Residue replacements in an antibody Fv modelled against a yippee-like protein

The starting design is an antibody Fv that sits against loops and adjoining strands of Protein yippee-like from Dinophyceae, making contact mostly through its heavy chain. All structures described here are predicted, and every change in binding is computed from them rather than measured.

Target: MGRFFQRFYNDDEPVYCCAACGAHVAQYKDLLSTNFRGRTGNALLFNQVINVTAGPLEDSVMTTGLHTIRCLFCVVCEERVGWKYEVAFEEDQKYKEGRFILEEELLSSTVQGMN

Starting design: VH: QVQLQQSGADLVRPGASVKLSCTASGFDITYTAMHWVKQRPEQGLEWIGRINVALGIKKYAPKFQDKATLTADTSSNTAYLQLSSLTSEDTAVYYCGRYINWDSWGQGTTLTVSS VL: DIVMTQSQKLMSTSVGDRVSITCKASQIIGNWLAWYQQKPGQSPKPLIYLATIRNTGVPDRFTGSGSGTDFTLTINNVQSDDLADYFCLQMSTPQSTFGAGTKLELK

Modelled complex:
Amino acid sequence: MGRFFQRFYNDDEPVYCCAACGAHVAQYKDLLSTNFRGRTGNALLFNQVINVTAGPLEDSVMTTGLHTIRCLFCVVCEERVGWKYEVAFEEDQKYKEGRFILEEELLSSTVQGMN
Amino acid sequence: QVQLQQSGADLVRPGASVKLSCTASGFDITYTAMHWVKQRPEQGLEWIGRINVALGIKKYAPKFQDKATLTADTSSNTAYLQLSSLTSEDTAVYYCGRYINWDSWGQGTTLTVSS
Amino acid sequence: DIVMTQSQKLMSTSVGDRVSITCKASQIIGNWLAWYQQKPGQSPKPLIYLATIRNTGVPDRFTGSGSGTDFTLTINNVQSDDLADYFCLQMSTPQSTFGAGTKLELK
């Protein structure tokens, strides 16, 4: 793999970027919740992300129970930016399945506009 | 505290191979790409390549494609640079580092290739 | 390969001066540029990343500017401790490349 595969969101929308390299990874519109915690502190739950590669499956015991996840890596710089929930074993946690966590400390954001 | 501890200085004969090590503490090497850099006396820095253990990705600069081999051992949290068919041109200081925060460069390993 | 050119190999200065070190990329790299300081016998120390953002602990007298292909590291009020080699690094592509370096010394 010697080439980057980058996609870009529209310029006129707020976006989250990889803090290390600036690649677009999520839109503000796809943000589902700010009430999450990651390994670096606050984390953000998204319905969709781009420009990431998923790593191998791993089990994770969280305060909300057992999950199976994959770490997510920026396709440009290969830094870990979060994880994808593959399986949530507790019934009240299944809304997470197929959704993405990005860790706030590993992101930067573009803010388009004024109020 | 993030630290990278590199193996000690080495003196080797032309034609031999050497394996330099870089042990990380304060972070998991499976969360990032680990990079290697060469610096010859009175010369600039040359990027050798990187390894992302979690994704199984290795990239090399063209001039190091047939000279360098990058590996890692996740159980010891250690990255390795192997250099083959050593010549006097391989006499240099070799540094390891992570991408997202380059203030975690290793202290460098001095390699001297002499007959 | 993206070639990073630092046209000034050696710059002489005095304590208290303002110095500007330049770096030019052979193609557009956006703001994916870092600056490093290296003193003899030491590993490189990061100063600036994303072209303009100072790393933790770097004094305010170091400023980075530029985008695209033309970049500048400015050192205001040069101190004797700032005498070192300075390198730029592009991080826009999977194959990172360094500039050849600029040595800053006293007159």

Binder residues carry H: or L: for the heavy or light chain, target residues have no prefix, and numbering is sequential along each chain. In CDR-H1, H:Tyr31 lies against Arg39 and Arg80 and hydrogen-bonds to both, the latter backbone to backbone, while H:Thr32 hydrogen-bonds to Glu79. In CDR-H2, H:Arg50 forms a salt bridge with Glu78, and H:Asn52 bonds to that residue's backbone. H:Ala54 and H:Leu55 cover Phe73, with the leucine also reaching Thr53. In CDR-H3, H:Tyr99 and H:Ile100 rest on Ala20 and Glu79. The light chain contributes L:Trp32 of CDR-L1, which lies against Gln6 and Cys21.

As far as predicted binding goes, L:p.Trp32Arg is strongly detrimental. A flexible, charged side chain replaces the broad ring that meets Gln6 and Cys21, and the variant cannot be placed reliably on the target, so there are no new contacts to interpret. The starting design is kept.

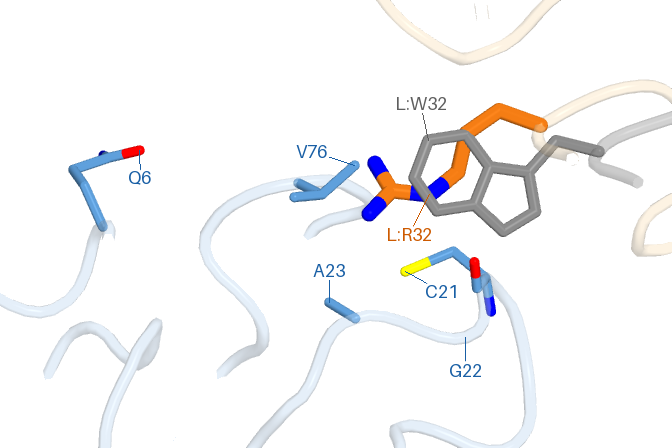
L:p.Trp32Arg near Gln6, Cys21 and Val76, with the old side chain in gray, the new one in orange and target residues in blue. Only one of the repeated predictions is pictured each time, with dashes for its possible hydrogen bonds; the text counts only contacts that most of the models share.

If L:p.Thr93Gly is applied, binding is expected to fall sharply. L:Thr93, in CDR-L3, has no stable contact with the target, yet the glycine variant has no well-defined binding mode. Glycine allows more backbone freedom, so the threonine may help to shape the loop.

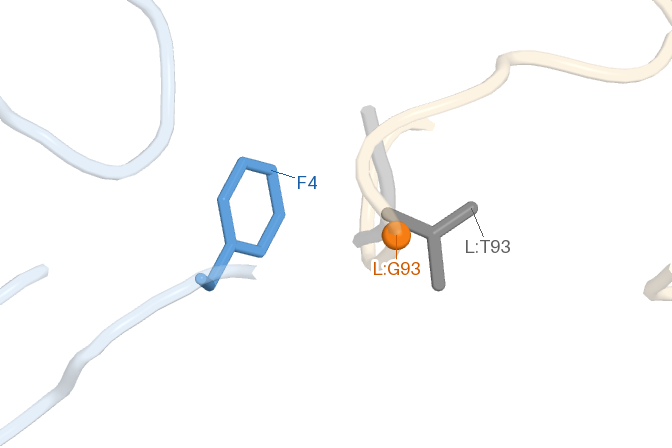
L:p.Thr93Gly near Phe4, with the variant superimposed on the earlier design's pose.

The H:p.Leu55Phe variant's modelled grip on the target is much looser than before. Leucine fits against Thr53 and Phe73, whereas phenylalanine leaves the placement of the Fv uncertain. Both are hydrophobic, which suggests that the larger, rigid ring has an unsuitable shape for this strand surface.

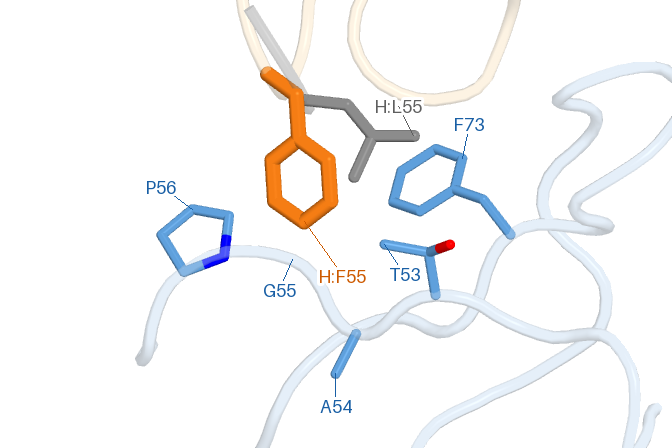
H:p.Leu55Phe near Thr53 and Phe73, with the variant superimposed on the earlier design's pose.

For computed binding, L:p.Thr93Ser is detrimental. Serine keeps the hydroxyl of threonine but lacks its methyl group, and only grazes Arg3. Elsewhere, L:Tyr49 gains contact with Cys21, but H:Tyr99 loses Glu79 and H:Arg50 comes close to the similarly charged Arg3. The cost may therefore lie in a shift of the wider interface, and the starting design remains the best design so far.

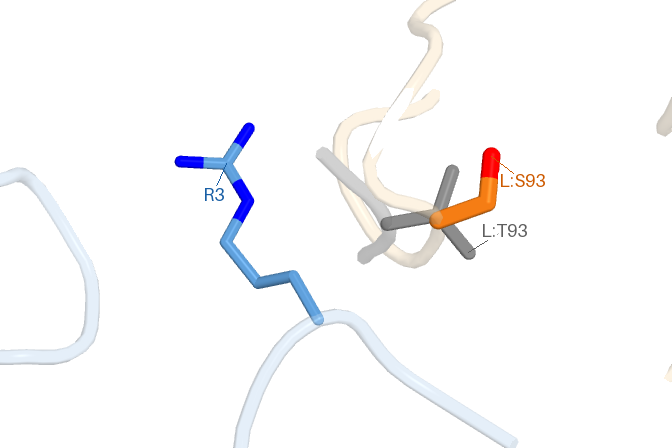
L:p.Thr93Ser near Arg3, with the old binder superimposed on the new pose.

With H:p.Tyr99Arg + L:p.Ser92Gly applied, binding is predicted to go up. The tyrosine lies against Ala20, Cys77 and Glu79, while the arginine concentrates on Glu79 and forms a salt bridge with it. In CDR-L3, L:Ser92 has no lasting contact, and the glycine brushes Gly2, Arg3 and Phe4. H:Ile100 also gains Cys77, and H:Leu55 loses Thr53. Charge pairing with the acidic loop is a plausible benefit, although the effects of the two replacements cannot be separated. Both are carried forward.

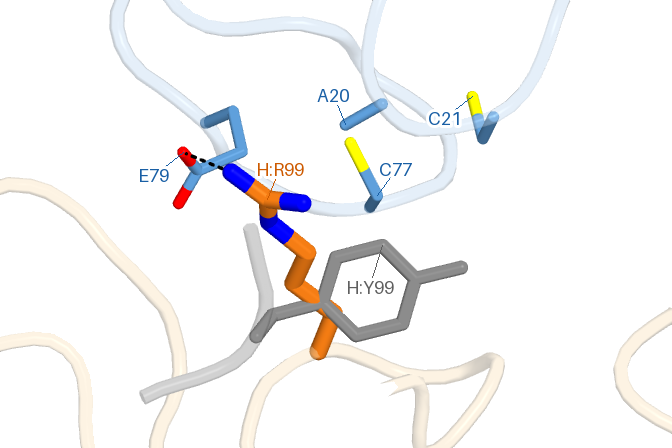
H:p.Tyr99Arg near Ala20, Cys21, Cys77 and Glu79.

The predicted grip of the H:p.Arg99Met + L:p.Trp32Phe variant is about as tight as that of the best design so far. Methionine gives up the Glu79 salt bridge and finds no steady partner. Phenylalanine rests on Cys21, in place of the tryptophan's current contacts with Gln6 and Val76. H:Leu55 regains Thr53 and H:Ile100 regains Ala20, so added packing may offset the lost charge pair. Neither replacement is kept.

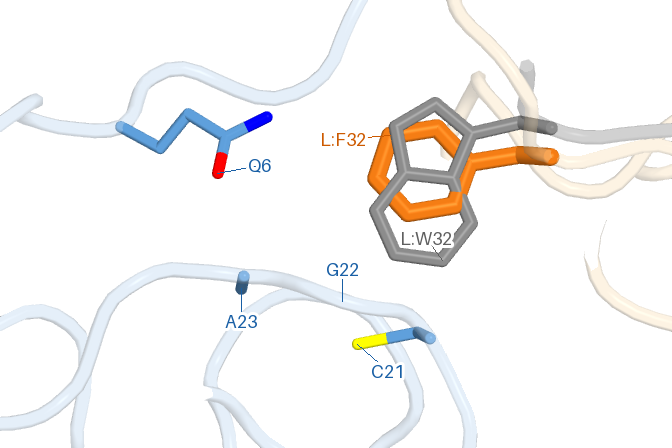
L:p.Trp32Phe near Gln6 and Cys21, with the old binder superimposed on the new pose.

In terms of modelled binding, H:p.Tyr31Arg is highly detrimental. The arginine still touches Arg80 and gains a salt bridge with Glu58, but the tyrosine's hydrogen bonds to Arg39 and the Arg80 backbone disappear. A positive charge also now sits close to Arg39. Repulsion and the lost bonds probably outweigh the new pairing.

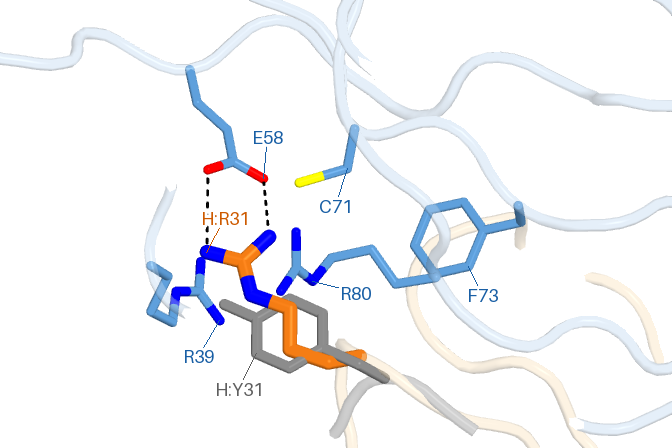
H:p.Tyr31Arg near Arg39, Glu58 and Arg80.

If H:p.Arg99Gln + L:p.Gly92Phe is introduced, computed binding drops steeply. Glutamine stays against Glu79 but, being uncharged, cannot form the salt bridge. Phenylalanine makes no stable contact where the glycine lightly meets the target's N-terminal residues. The lost charge, the added bulk in CDR-L3, or both could be responsible.

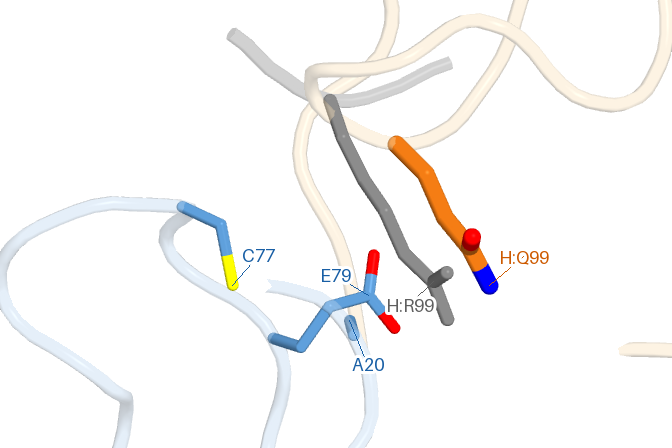
H:p.Arg99Gln near Ala20, Cys77 and Glu79.

The L:p.Pro94Thr variant's expected grip is essentially no tighter or looser than before. The CDR-L3 proline lies against Gly2 and Phe4. Threonine keeps the Phe4 contact and hydrogen-bonds to the Gly2 backbone, in part through its own backbone. These bonds may only compensate for the proline's lost packing, and the replacement is not adopted.

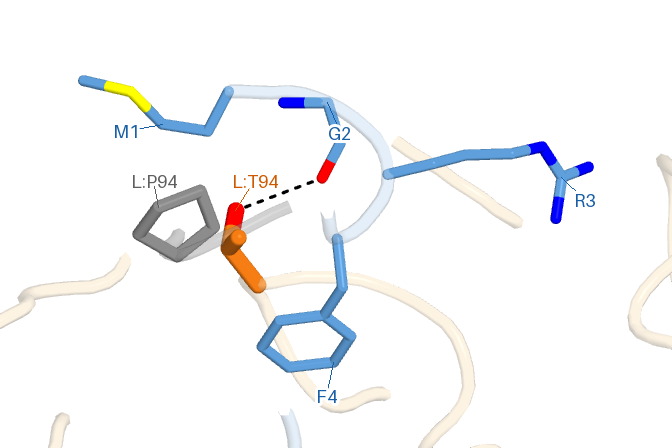
L:p.Pro94Thr near Gly2, Arg3 and Phe4.

As far as predicted binding goes, L:p.Trp32Arg is strongly beneficial when made in the design carrying H:Arg99 and L:Gly92. Where tryptophan simply lies against Gln6 and Val76, arginine keeps the Val76 contact and hydrogen-bonds to Gln6 and the Cys21 backbone. H:Leu55 also recovers Thr53. A long hydrogen-bond donor appears to suit this polar patch. Because the same replacement fares so badly in the starting design, its value evidently depends on one or both of the intervening changes, perhaps through how they seat the light chain. This variant becomes the best design so far.

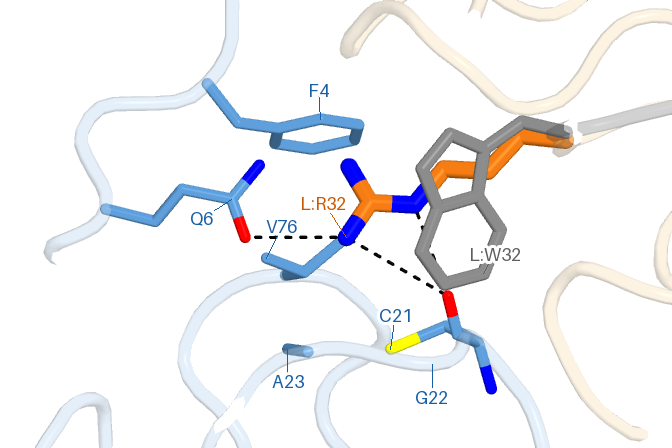
L:p.Trp32Arg near Gln6, Cys21 and Val76, with the old binder superimposed on the new pose.

When L:p.Gln95Pro is applied, binding is expected to stay about flat. Neither residue holds a contact with the target from this CDR-L3 position. H:Arg50 gains a hydrogen bond to the Val76 backbone and H:Lys59 a salt bridge with Glu78, while L:Pro94 loses Arg3 and Phe4. The gains and losses seem to cancel, and the glutamine is retained.

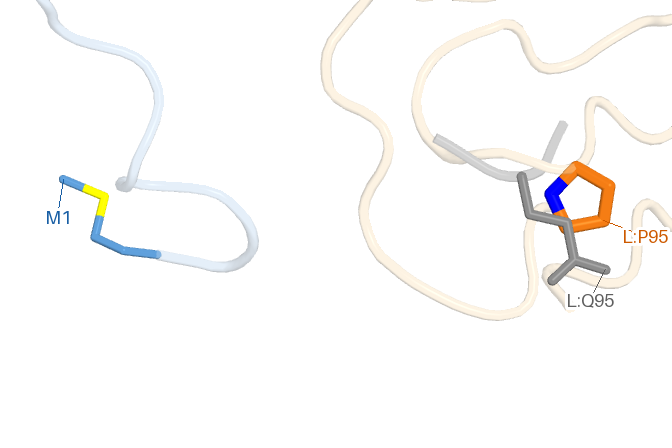
L:p.Gln95Pro near Met1.

The modelled grip of the L:p.Arg32Tyr + L:p.Leu50Lys variant is far looser than that of the best design so far. Tyrosine rests on Cys21 and preserves the bond to its backbone, but lacks the arginine's contacts with Gln6 and Val76. In CDR-L2, the leucine's packing against Cys21 gives way to a lysine that only skims Gly22. Either loss could account for the result, and neither replacement is kept.

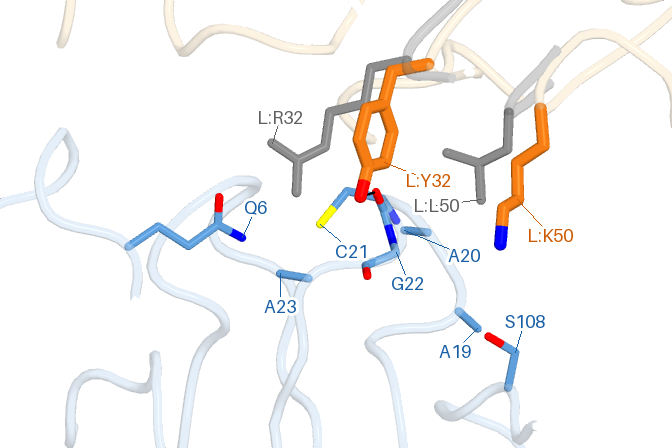
L:p.Arg32Tyr + L:p.Leu50Lys near Gln6, Cys21 and Gly22.

If H:p.Leu55Asp is applied, predicted binding goes down markedly. The leucine covers Thr53 and Phe73, and no dependable arrangement of the complex emerges with aspartate. A short, charged side chain is probably costly to bury against this largely nonpolar surface. Together with the phenylalanine variant, this suggests that both shape and hydrophobicity matter here.

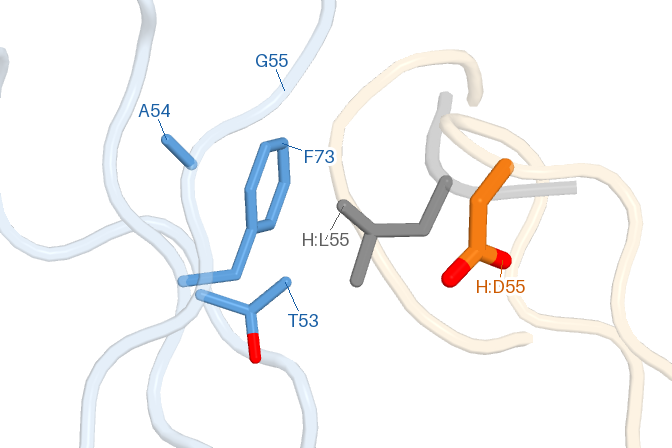
H:p.Leu55Asp near Thr53 and Phe73, with the variant superimposed on the earlier design's pose.

The H:p.Asn52Ile variant's computed hold on the target is much weaker than before. Asparagine sits against Phe73 and Glu78 and hydrogen-bonds to the Glu78 backbone. Isoleucine's branched, nonpolar side chain cannot supply that bond. This is a likely cause, although the variant's position on the target is too uncertain to confirm it.

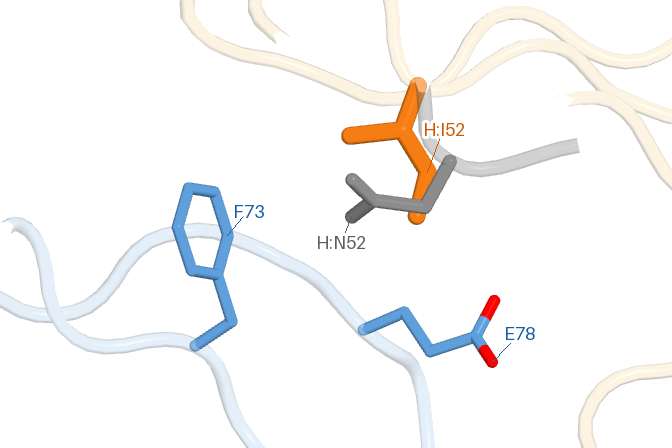
H:p.Asn52Ile near Phe73 and Glu78.

For predicted binding, L:p.Pro94Trp is roughly neutral. In the best design so far, the proline touches Arg3 and Phe4. Tryptophan lies against Gly2 and Phe4 and forms a backbone-to-backbone hydrogen bond with Gly2. The bonds from H:Arg50 to the Val76 backbone and from H:Lys59 to Glu78 appear again. The contacts do not explain why these additions bring no net gain, and the replacement is not adopted.

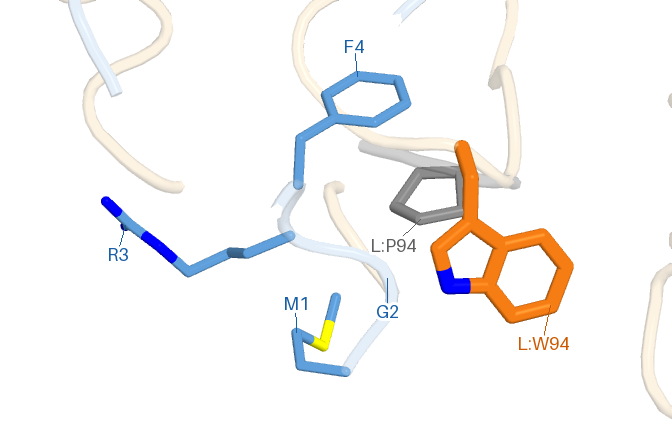
L:p.Pro94Trp near Gly2, Arg3 and Phe4.

With L:p.Pro94Val applied, binding is expected to go up. Valine gives up the proline's contact with Arg3, keeps Phe4 and bonds backbone to backbone with Gly2. H:Arg50 again reaches the Val76 backbone and H:Lys59 pairs with Glu78, while L:Gln27 gains a hydrogen bond to Arg3. Of these new bonds, only the one to Arg3 is not also gained in a neutral variant, so the compact, nonpolar valine may help the target's N-terminus settle against the light chain. The replacement is kept.

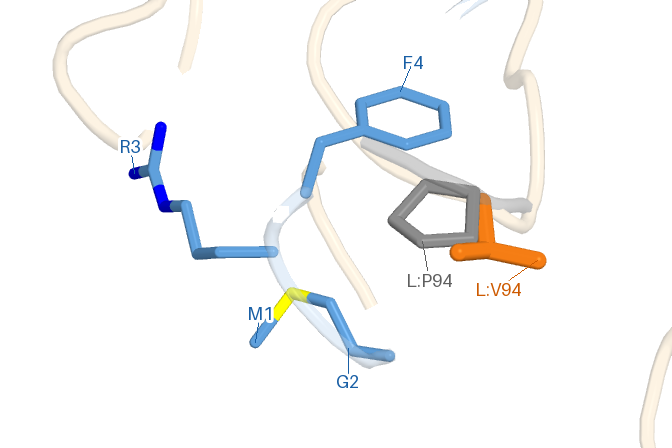
L:p.Pro94Val near Gly2, Arg3 and Phe4.

The best design overall is H:p.Tyr99Arg + L:p.Trp32Arg + L:p.Ser92Gly + L:p.Pro94Val. It is predicted to bind far better than the starting design, and its interface is modelled with confidence.

Final design: VH: QVQLQQSGADLVRPGASVKLSCTASGFDITYTAMHWVKQRPEQGLEWIGRINVALGIKKYAPKFQDKATLTADTSSNTAYLQLSSLTSEDTAVYYCGRRINWDSWGQGTTLTVSS VL: DIVMTQSQKLMSTSVGDRVSITCKASQIIGNRLAWYQQKPGQSPKPLIYLATIRNTGVPDRFTGSGSGTDFTLTINNVQSDDLADYFCLQMGTVQSTFGAGTKLELK

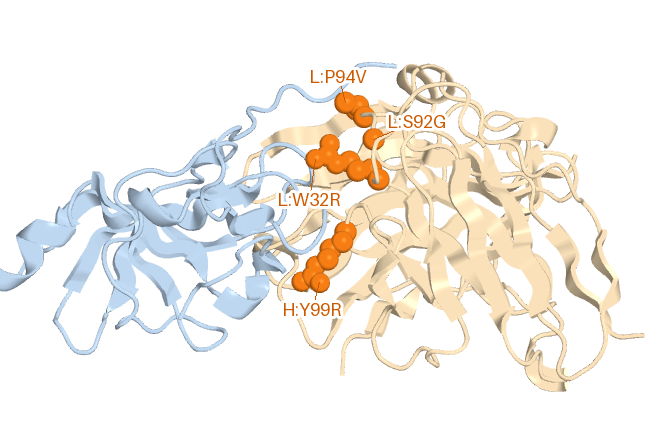
The whole final complex, with the target in pale blue, the binder in pale orange and the side chains that differ from the start as orange spheres.

The predictions favor a binder that meets the acidic Glu78 and Glu79 with positive side chains, here H:Arg50, H:Lys59 and H:Arg99, supported by hydrogen bonds from the small polar H:Thr32 and H:Asn52. Beside this core, they favor tyrosine at H:31 against Arg39 and Arg80, and a medium-sized aliphatic residue at H:55 over Thr53 and Phe73. In the light chain, they favor valine at L:94 against Phe4 and arginine at L:32 bonding to Gln6 and the Cys21 backbone, with L:Leu50 alongside. That arginine is favored with H:Arg99 and L:Gly92 present and disfavored in the starting design, so a rejected replacement can be worth retesting once the interface has changed.

The predictions argue against a positive charge at H:31 next to Arg39, an aromatic or acidic residue at H:55, and a nonpolar replacement for H:Asn52. They also disfavor trimming L:Thr93 to serine or glycine, even though it makes no steady contact. Extra hydrogen bonds or salt bridges alone do not ensure better predicted binding, and each has to be weighed against the contacts it displaces.